Biochemist: The target is a PqqD family protein from Streptomyces, possibly just one domain of it, and the binder is a nanobody, numbered sequentially along its chain.

Target sequence: MTYRLADGVTVAETDGGTVILDLRTGAYRLLNESGAAVLRHLTEHGAQGDAPARAIAELSARHPEAADAIPGDVHLVVRALLEAKVVERS

Starting nanobody: QVQLVESGGGLAQAGGSLRLSCAASGRTSSRDRMAWFRQPPGKEREFVAAGLSPLFGTYYADSVKGRFTISRDNAKNTVYLQMNSLKPEDTAVYYCAARVVSDDDPSDYFTYWGQGTQVTVSS

Where is the site?

Structural biologist: It is mostly helical, including the target's Ser34, Gly35, Val38 and much of Asp68 to Ala84, with a strand around Arg29 and some loops. All structures and binding outcomes here are computed, not measured. Each trial makes a replacement in the template, the best design so far.

Biochemist: Binder Leu55, in CDR2, packs against the target's Ser34, His63 and Ile70, with backbone hydrogen bonds to Asn32 and Ser34. Does binding survive L55M intact?

Structural biologist: No, predicted binding weakens, and the template stays. The variant cannot be placed reliably, so a preference for leucine's branched shape is only a guess.

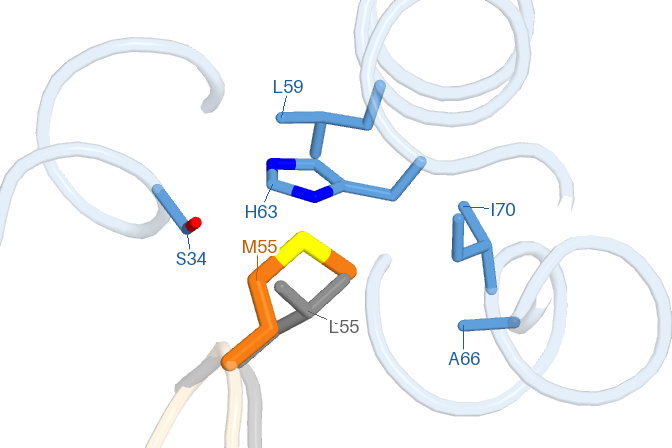
L55M near target Ser34, His63 and Ile70, with the old side chain gray, the new one orange and target residues blue. Here and below, any dashes link polar atoms that lie close in one sampled model; some don't hold up in repeat predictions, and the text doesn't count them.

Biochemist: Binder Ser53, also in CDR2, hydrogen-bonds to target Asp73. Would S53Y count as affinity-maturing?

Structural biologist: Yes, predicted affinity matures, and this becomes the template. Tyr53 makes no consistent target contact, so the gain may be indirect. Binder Leu52 now reaches Asp73 and binder Phe47 shifts from target Glu83 to Leu76, hinting at a resettled interface.

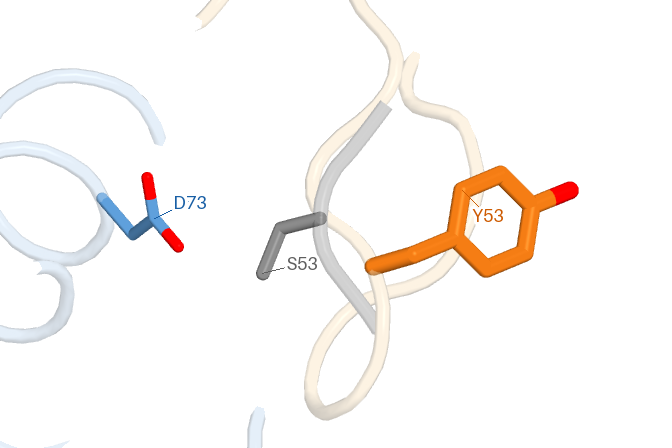
S53Y beside target Asp73.

Biochemist: Binder Arg99, in CDR3, lies against target Gly72 and forms a salt bridge with Asp73. Characterise the effect of R99L.

Structural biologist: Very favourable: predicted binding improves greatly, and Leu99 is carried forward. It packs against target His75 and Leu76, which binder Ala35 now touches too. Covering this nonpolar patch probably outweighs the salt bridge, especially as binder Arg33 also pairs with Asp73.

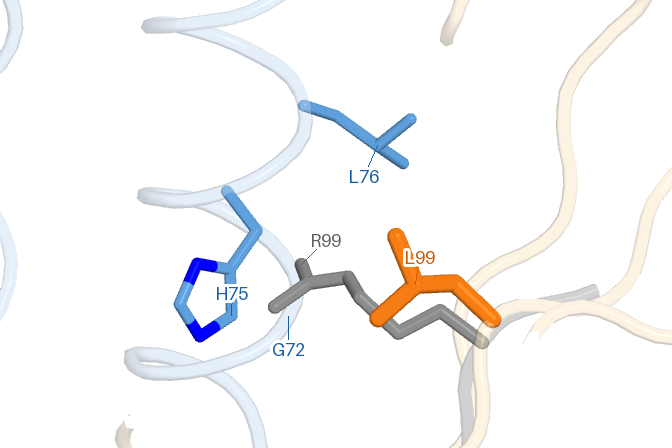
R99L near target Gly72, His75 and Leu76, with the old binder overlaid on the new pose.

Biochemist: Binder Thr111, in CDR3, has no lasting contact with the target. Tell me what T111Y does to affinity.

Structural biologist: It raises predicted affinity, so Tyr111 joins the template. The ring only grazes target Leu76 and Arg79. It may shelter the interface's edge, but such light contact explains little.

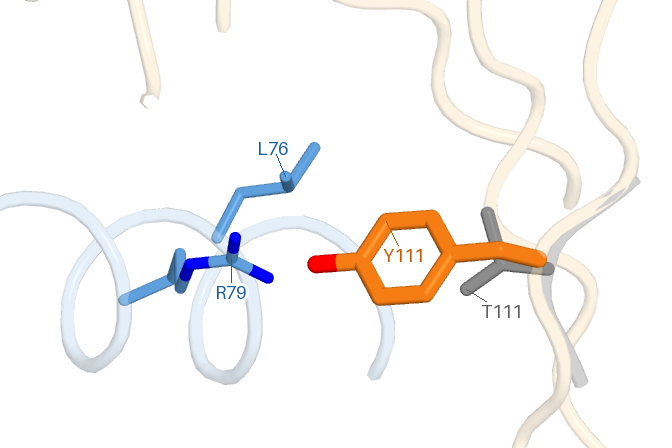
T111Y with target Leu76 and Arg79.

Biochemist: Binder Phe56, in CDR2, nestles among the target's Ser34, Gly35, Val38, Leu59, Asp73, Val74 and Val77. Does binding come through F56V intact?

Structural biologist: No, it weakens sharply in the prediction, and Phe56 stays. Valine reaches only Asp73 and Val77, while binder Leu52 loses its contacts. The short side chain probably leaves a largely hydrophobic pocket unfilled.

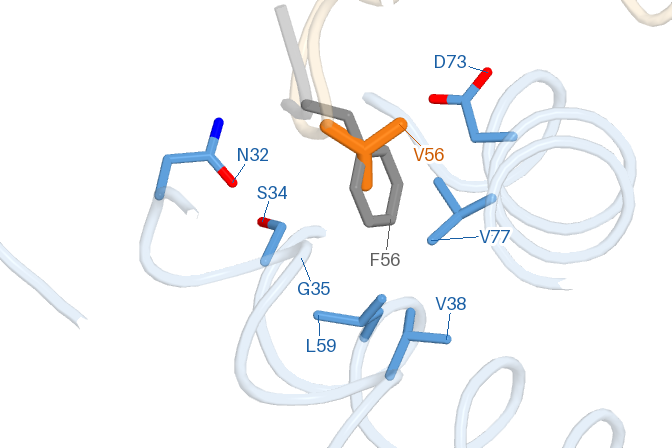
F56V amid target Ser34, Gly35, Val38, Leu59, Asp73 and Val77.

Biochemist: Binder Tyr59, in CDR2, rests on target Leu31, Val77 and Ala80. Is Y59F an affinity-maturing change?

Structural biologist: No, computed affinity stays about flat, and the template keeps tyrosine. Phenylalanine covers the same residues, suggesting that the ring does the work and the hydroxyl adds little.

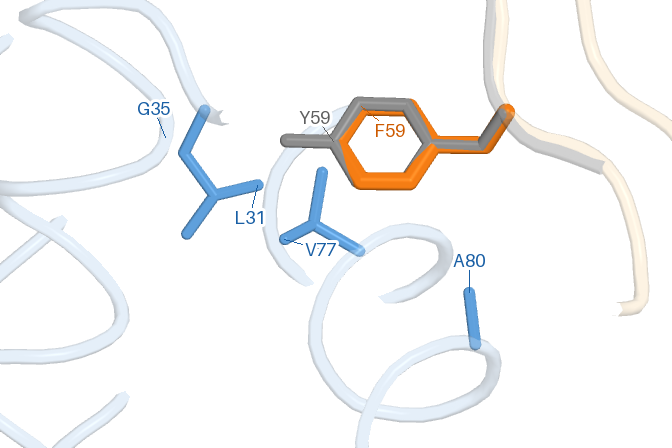
Y59F near target Leu31, Val77 and Ala80.

Biochemist: Back to binder Tyr111, which brushes target Leu76 and Arg79. How would you characterise Y111D?

Structural biologist: Very unfavourable: predicted binding suffers badly, so Tyr111 remains. Aspartate does form a salt bridge with Arg79, but that may not repay the cost of stripping water from a charge near Leu76.

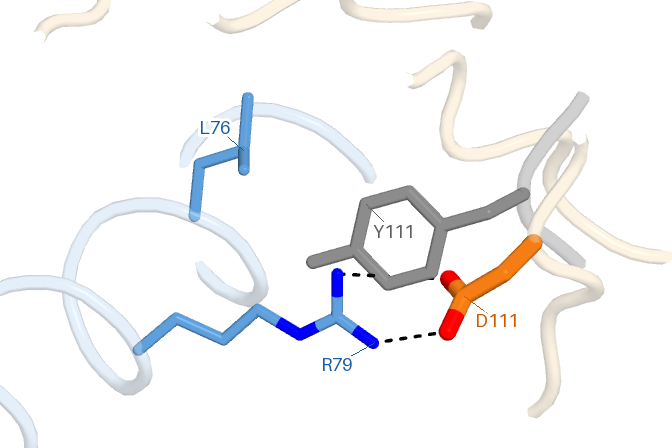
Y111D with target Leu76 and Arg79.

Biochemist: Binder Leu52, in CDR2, packs against target Asp73 and Leu76. What does L52M do to affinity?

Structural biologist: It lowers predicted affinity, and the template is unchanged. Methionine keeps those contacts and adds target Val77, so contacts alone do not explain the loss. Its flexible chain may cost more to hold still.

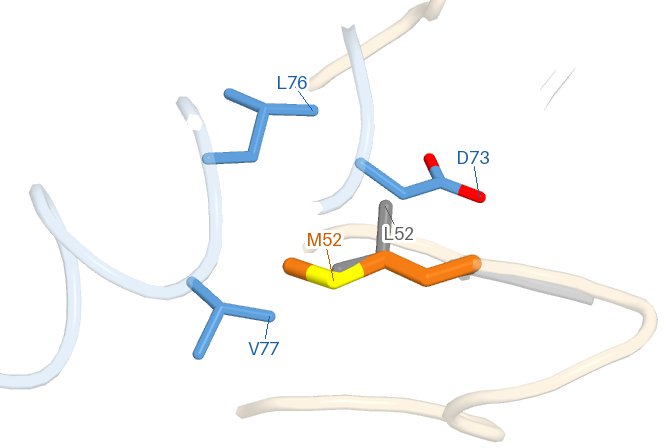
L52M near target Asp73, Leu76 and Val77.

Biochemist: Binder Phe56 again, in the pocket lined by target Val38, Leu59 and Val74. Does binding survive F56I intact?

Structural biologist: No, modelled binding is much weaker, and Phe56 is retained. Like valine, isoleucine meets only target Asp73 and Val77, and binder Leu52 again loses contact. Hydrophobicity seems insufficient without the ring's reach.

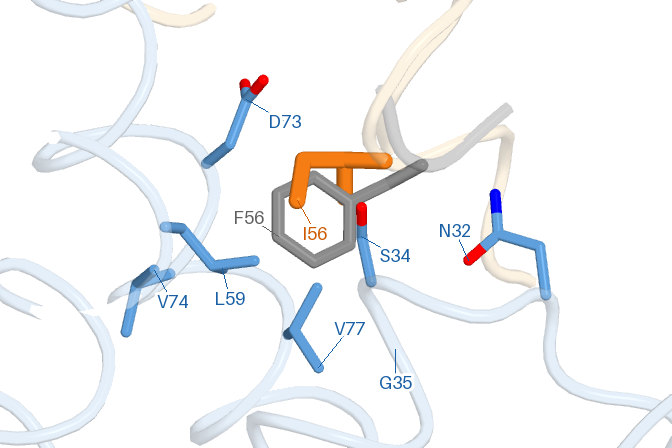
F56I amid target Ser34, Gly35, Leu59, Asp73, Val74 and Val77.

Biochemist: In the current template, binder Leu99 leans on target Leu76. Would L99V mature affinity?

Structural biologist: No, predicted affinity is essentially level, so Leu99 stays. Valine still touches Leu76, as binder Phe37 now does. Either modest nonpolar side chain appears to suit this patch better than arginine.

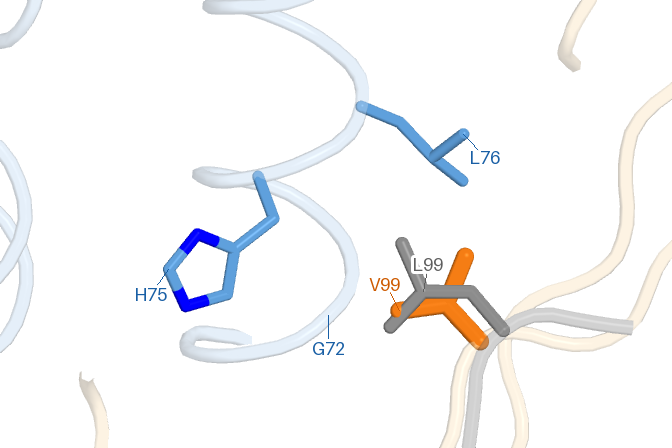
L99V near target Gly72, His75 and Leu76.

Biochemist: Binder Arg31, in CDR1, lies against target Asp68. Characterise the effect of R31S.

Structural biologist: Strongly unfavourable: predicted binding falls a long way, and Arg31 is kept. Serine has no stable target contact, and neighbouring binder Ser30 loses its hydrogen bond to Asp68. A long, positive side chain probably suits this acidic spot, although the template shows no steady salt bridge there.

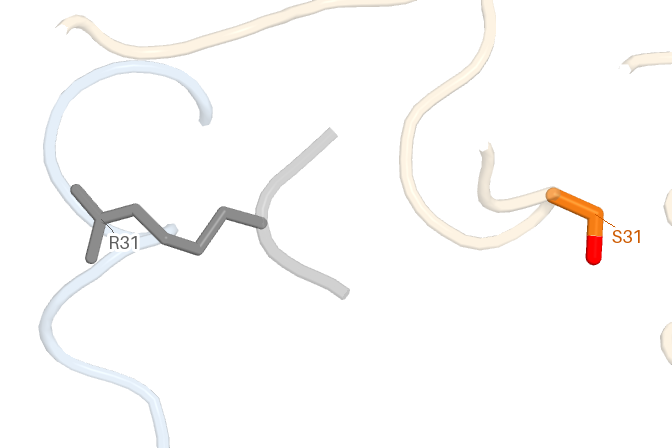
R31S, with the old binder overlaid on the new pose and no target residue near enough to draw.

Biochemist: Binder Arg33, in CDR1, packs along target Ala69, Gly72 and Asp73, forming a salt bridge with the last. Tell me what R33L does to affinity.

Structural biologist: It lowers predicted affinity steeply, so the template stands. No trustworthy pose emerges, but with Arg99 already gone, the replacement plausibly leaves target Asp73 without a charged partner.

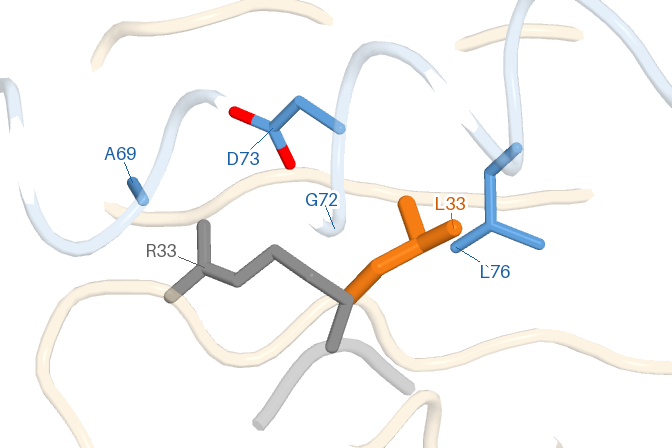
R33L overlaid on the earlier design's pose, near target Ala69, Gly72, Asp73 and Leu76.

Biochemist: Returning to binder Leu52, on target Asp73 and Leu76, is binding intact after L52V?

Structural biologist: No, it is predicted to weaken greatly, and Leu52 stays. Valine keeps Asp73 but misses Leu76, and binder Phe56 loses target Val74. Since methionine also falls short, the position seems to need both leucine's length and its shape.

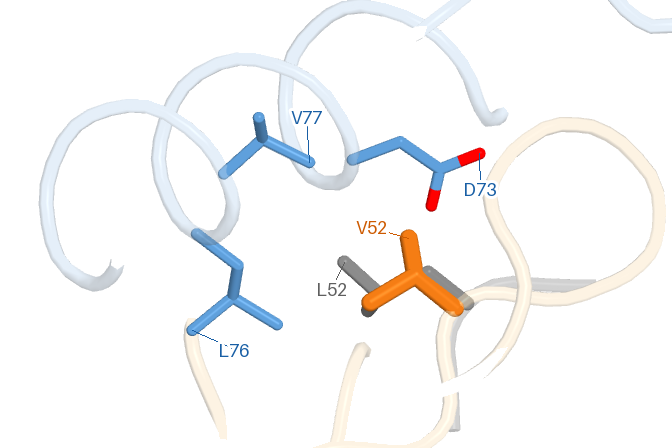
L52V near target Asp73, Leu76 and Val77.

Biochemist: Take binder Arg31 again, against target Asp68. Would R31L be considered affinity-maturing?

Structural biologist: No, it severely erodes predicted affinity, and arginine remains. The pose is too uncertain to read. Alongside the serine result, this suggests that nonpolar bulk cannot substitute for arginine's charge and reach.

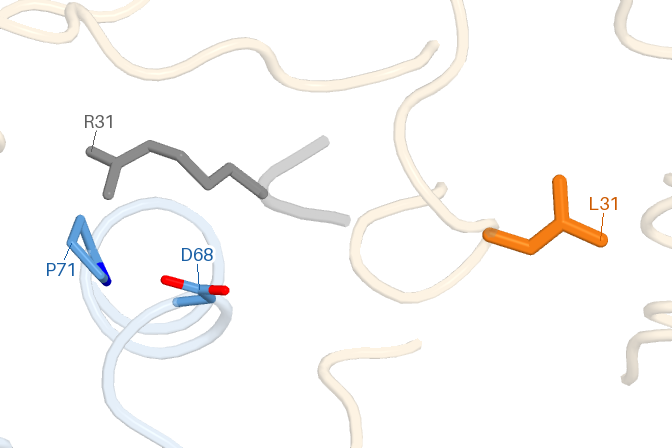
R31L overlaid on the earlier design's pose, near target Asp68 and Pro71.

Biochemist: Binder Leu55 now sits against target His63, Ala66 and Ile70, its backbone still bonded to Asn32 and Ser34. Characterise L55H.

Structural biologist: Highly unfavourable: computed binding suffers heavily, so Leu55 is retained. Histidine preserves the backbone bonds and the His63 contact and adds a hydrogen bond to target Glu65, but gives up Ala66 and Ile70. Given the methionine result too, leucine's particular nonpolar fit probably matters.

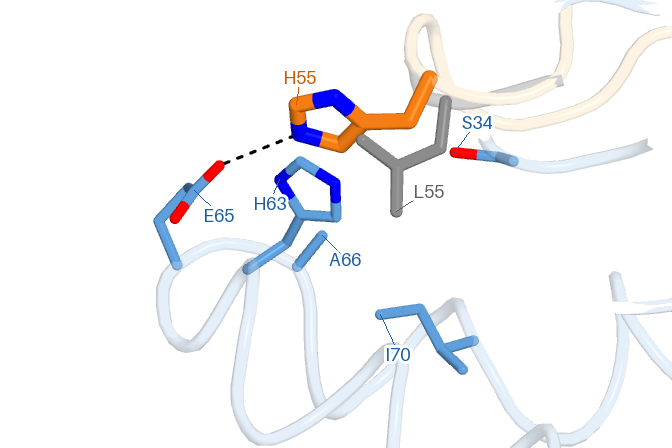
L55H among target Ser34, His63, Glu65, Ala66 and Ile70.

Biochemist: Binder Phe56 occupies its pocket between target Gly35, Val38, Val74 and Val77. What does F56D do to affinity?

Structural biologist: It lowers predicted affinity drastically, and the template holds. There is no dependable pose. Aspartate lacks the ring, as valine and isoleucine do, and would presumably also bury a negative charge beside target Asp73.

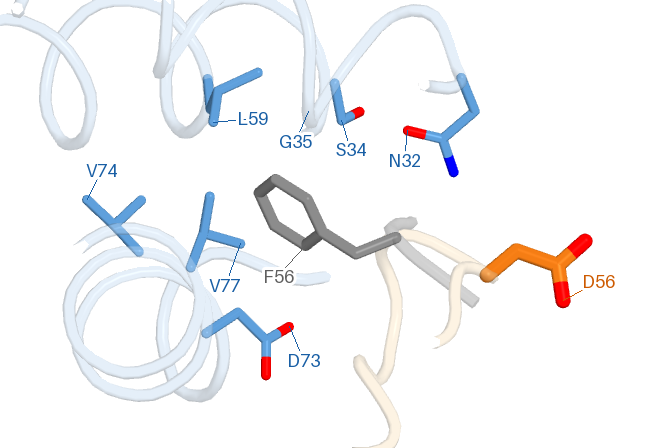
F56D amid target Ser34, Gly35, Leu59, Asp73, Val74 and Val77.

Biochemist: Which design comes out best overall?

Structural biologist: The one carrying S53Y, R99L and T111Y. It is predicted to bind far better than the starting nanobody, with a confidently modelled interface.

Final sequence: QVQLVESGGGLAQAGGSLRLSCAASGRTSSRDRMAWFRQPPGKEREFVAAGLYPLFGTYYADSVKGRFTISRDNAKNTVYLQMNSLKPEDTAVYYCAALVVSDDDPSDYFYYWGQGTQVTVSS

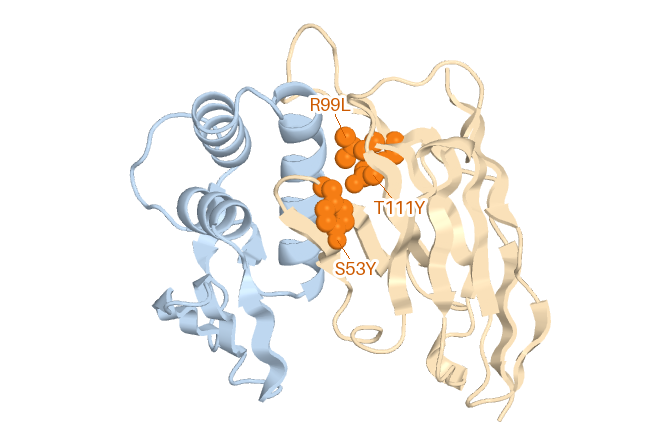
The whole final complex, with the target pale blue, the binder pale orange and side chains that differ from the start as orange spheres.

Biochemist: So what does this target want from a binder?

Structural biologist: The predictions favour a large aromatic ring at binder position 56, filling the pocket around target Val38, Leu59 and Val74. Nearby they favour binder Leu52 against target Leu76, and binder Leu55 against target Ala66 and Ile70. Binder Arg31 and Arg33 suit the target's acidic Asp68 and Asp73.

Binder position 99 does better with leucine or valine on target Leu76, and position 59 accepts tyrosine or phenylalanine. Tyrosine is also favoured at binder positions 53 and 111, though direct contacts explain little of either gain.

Biochemist: And what should a designer avoid?

Structural biologist: The predictions argue against shrinking binder Phe56, removing the arginines at 31 and 33, placing aspartate at 56 or 111, and swapping the leucines at 52 and 55, even for methionine. They also warn against trading nonpolar packing for a new salt bridge or hydrogen bond, which here does not make up for the lost fit.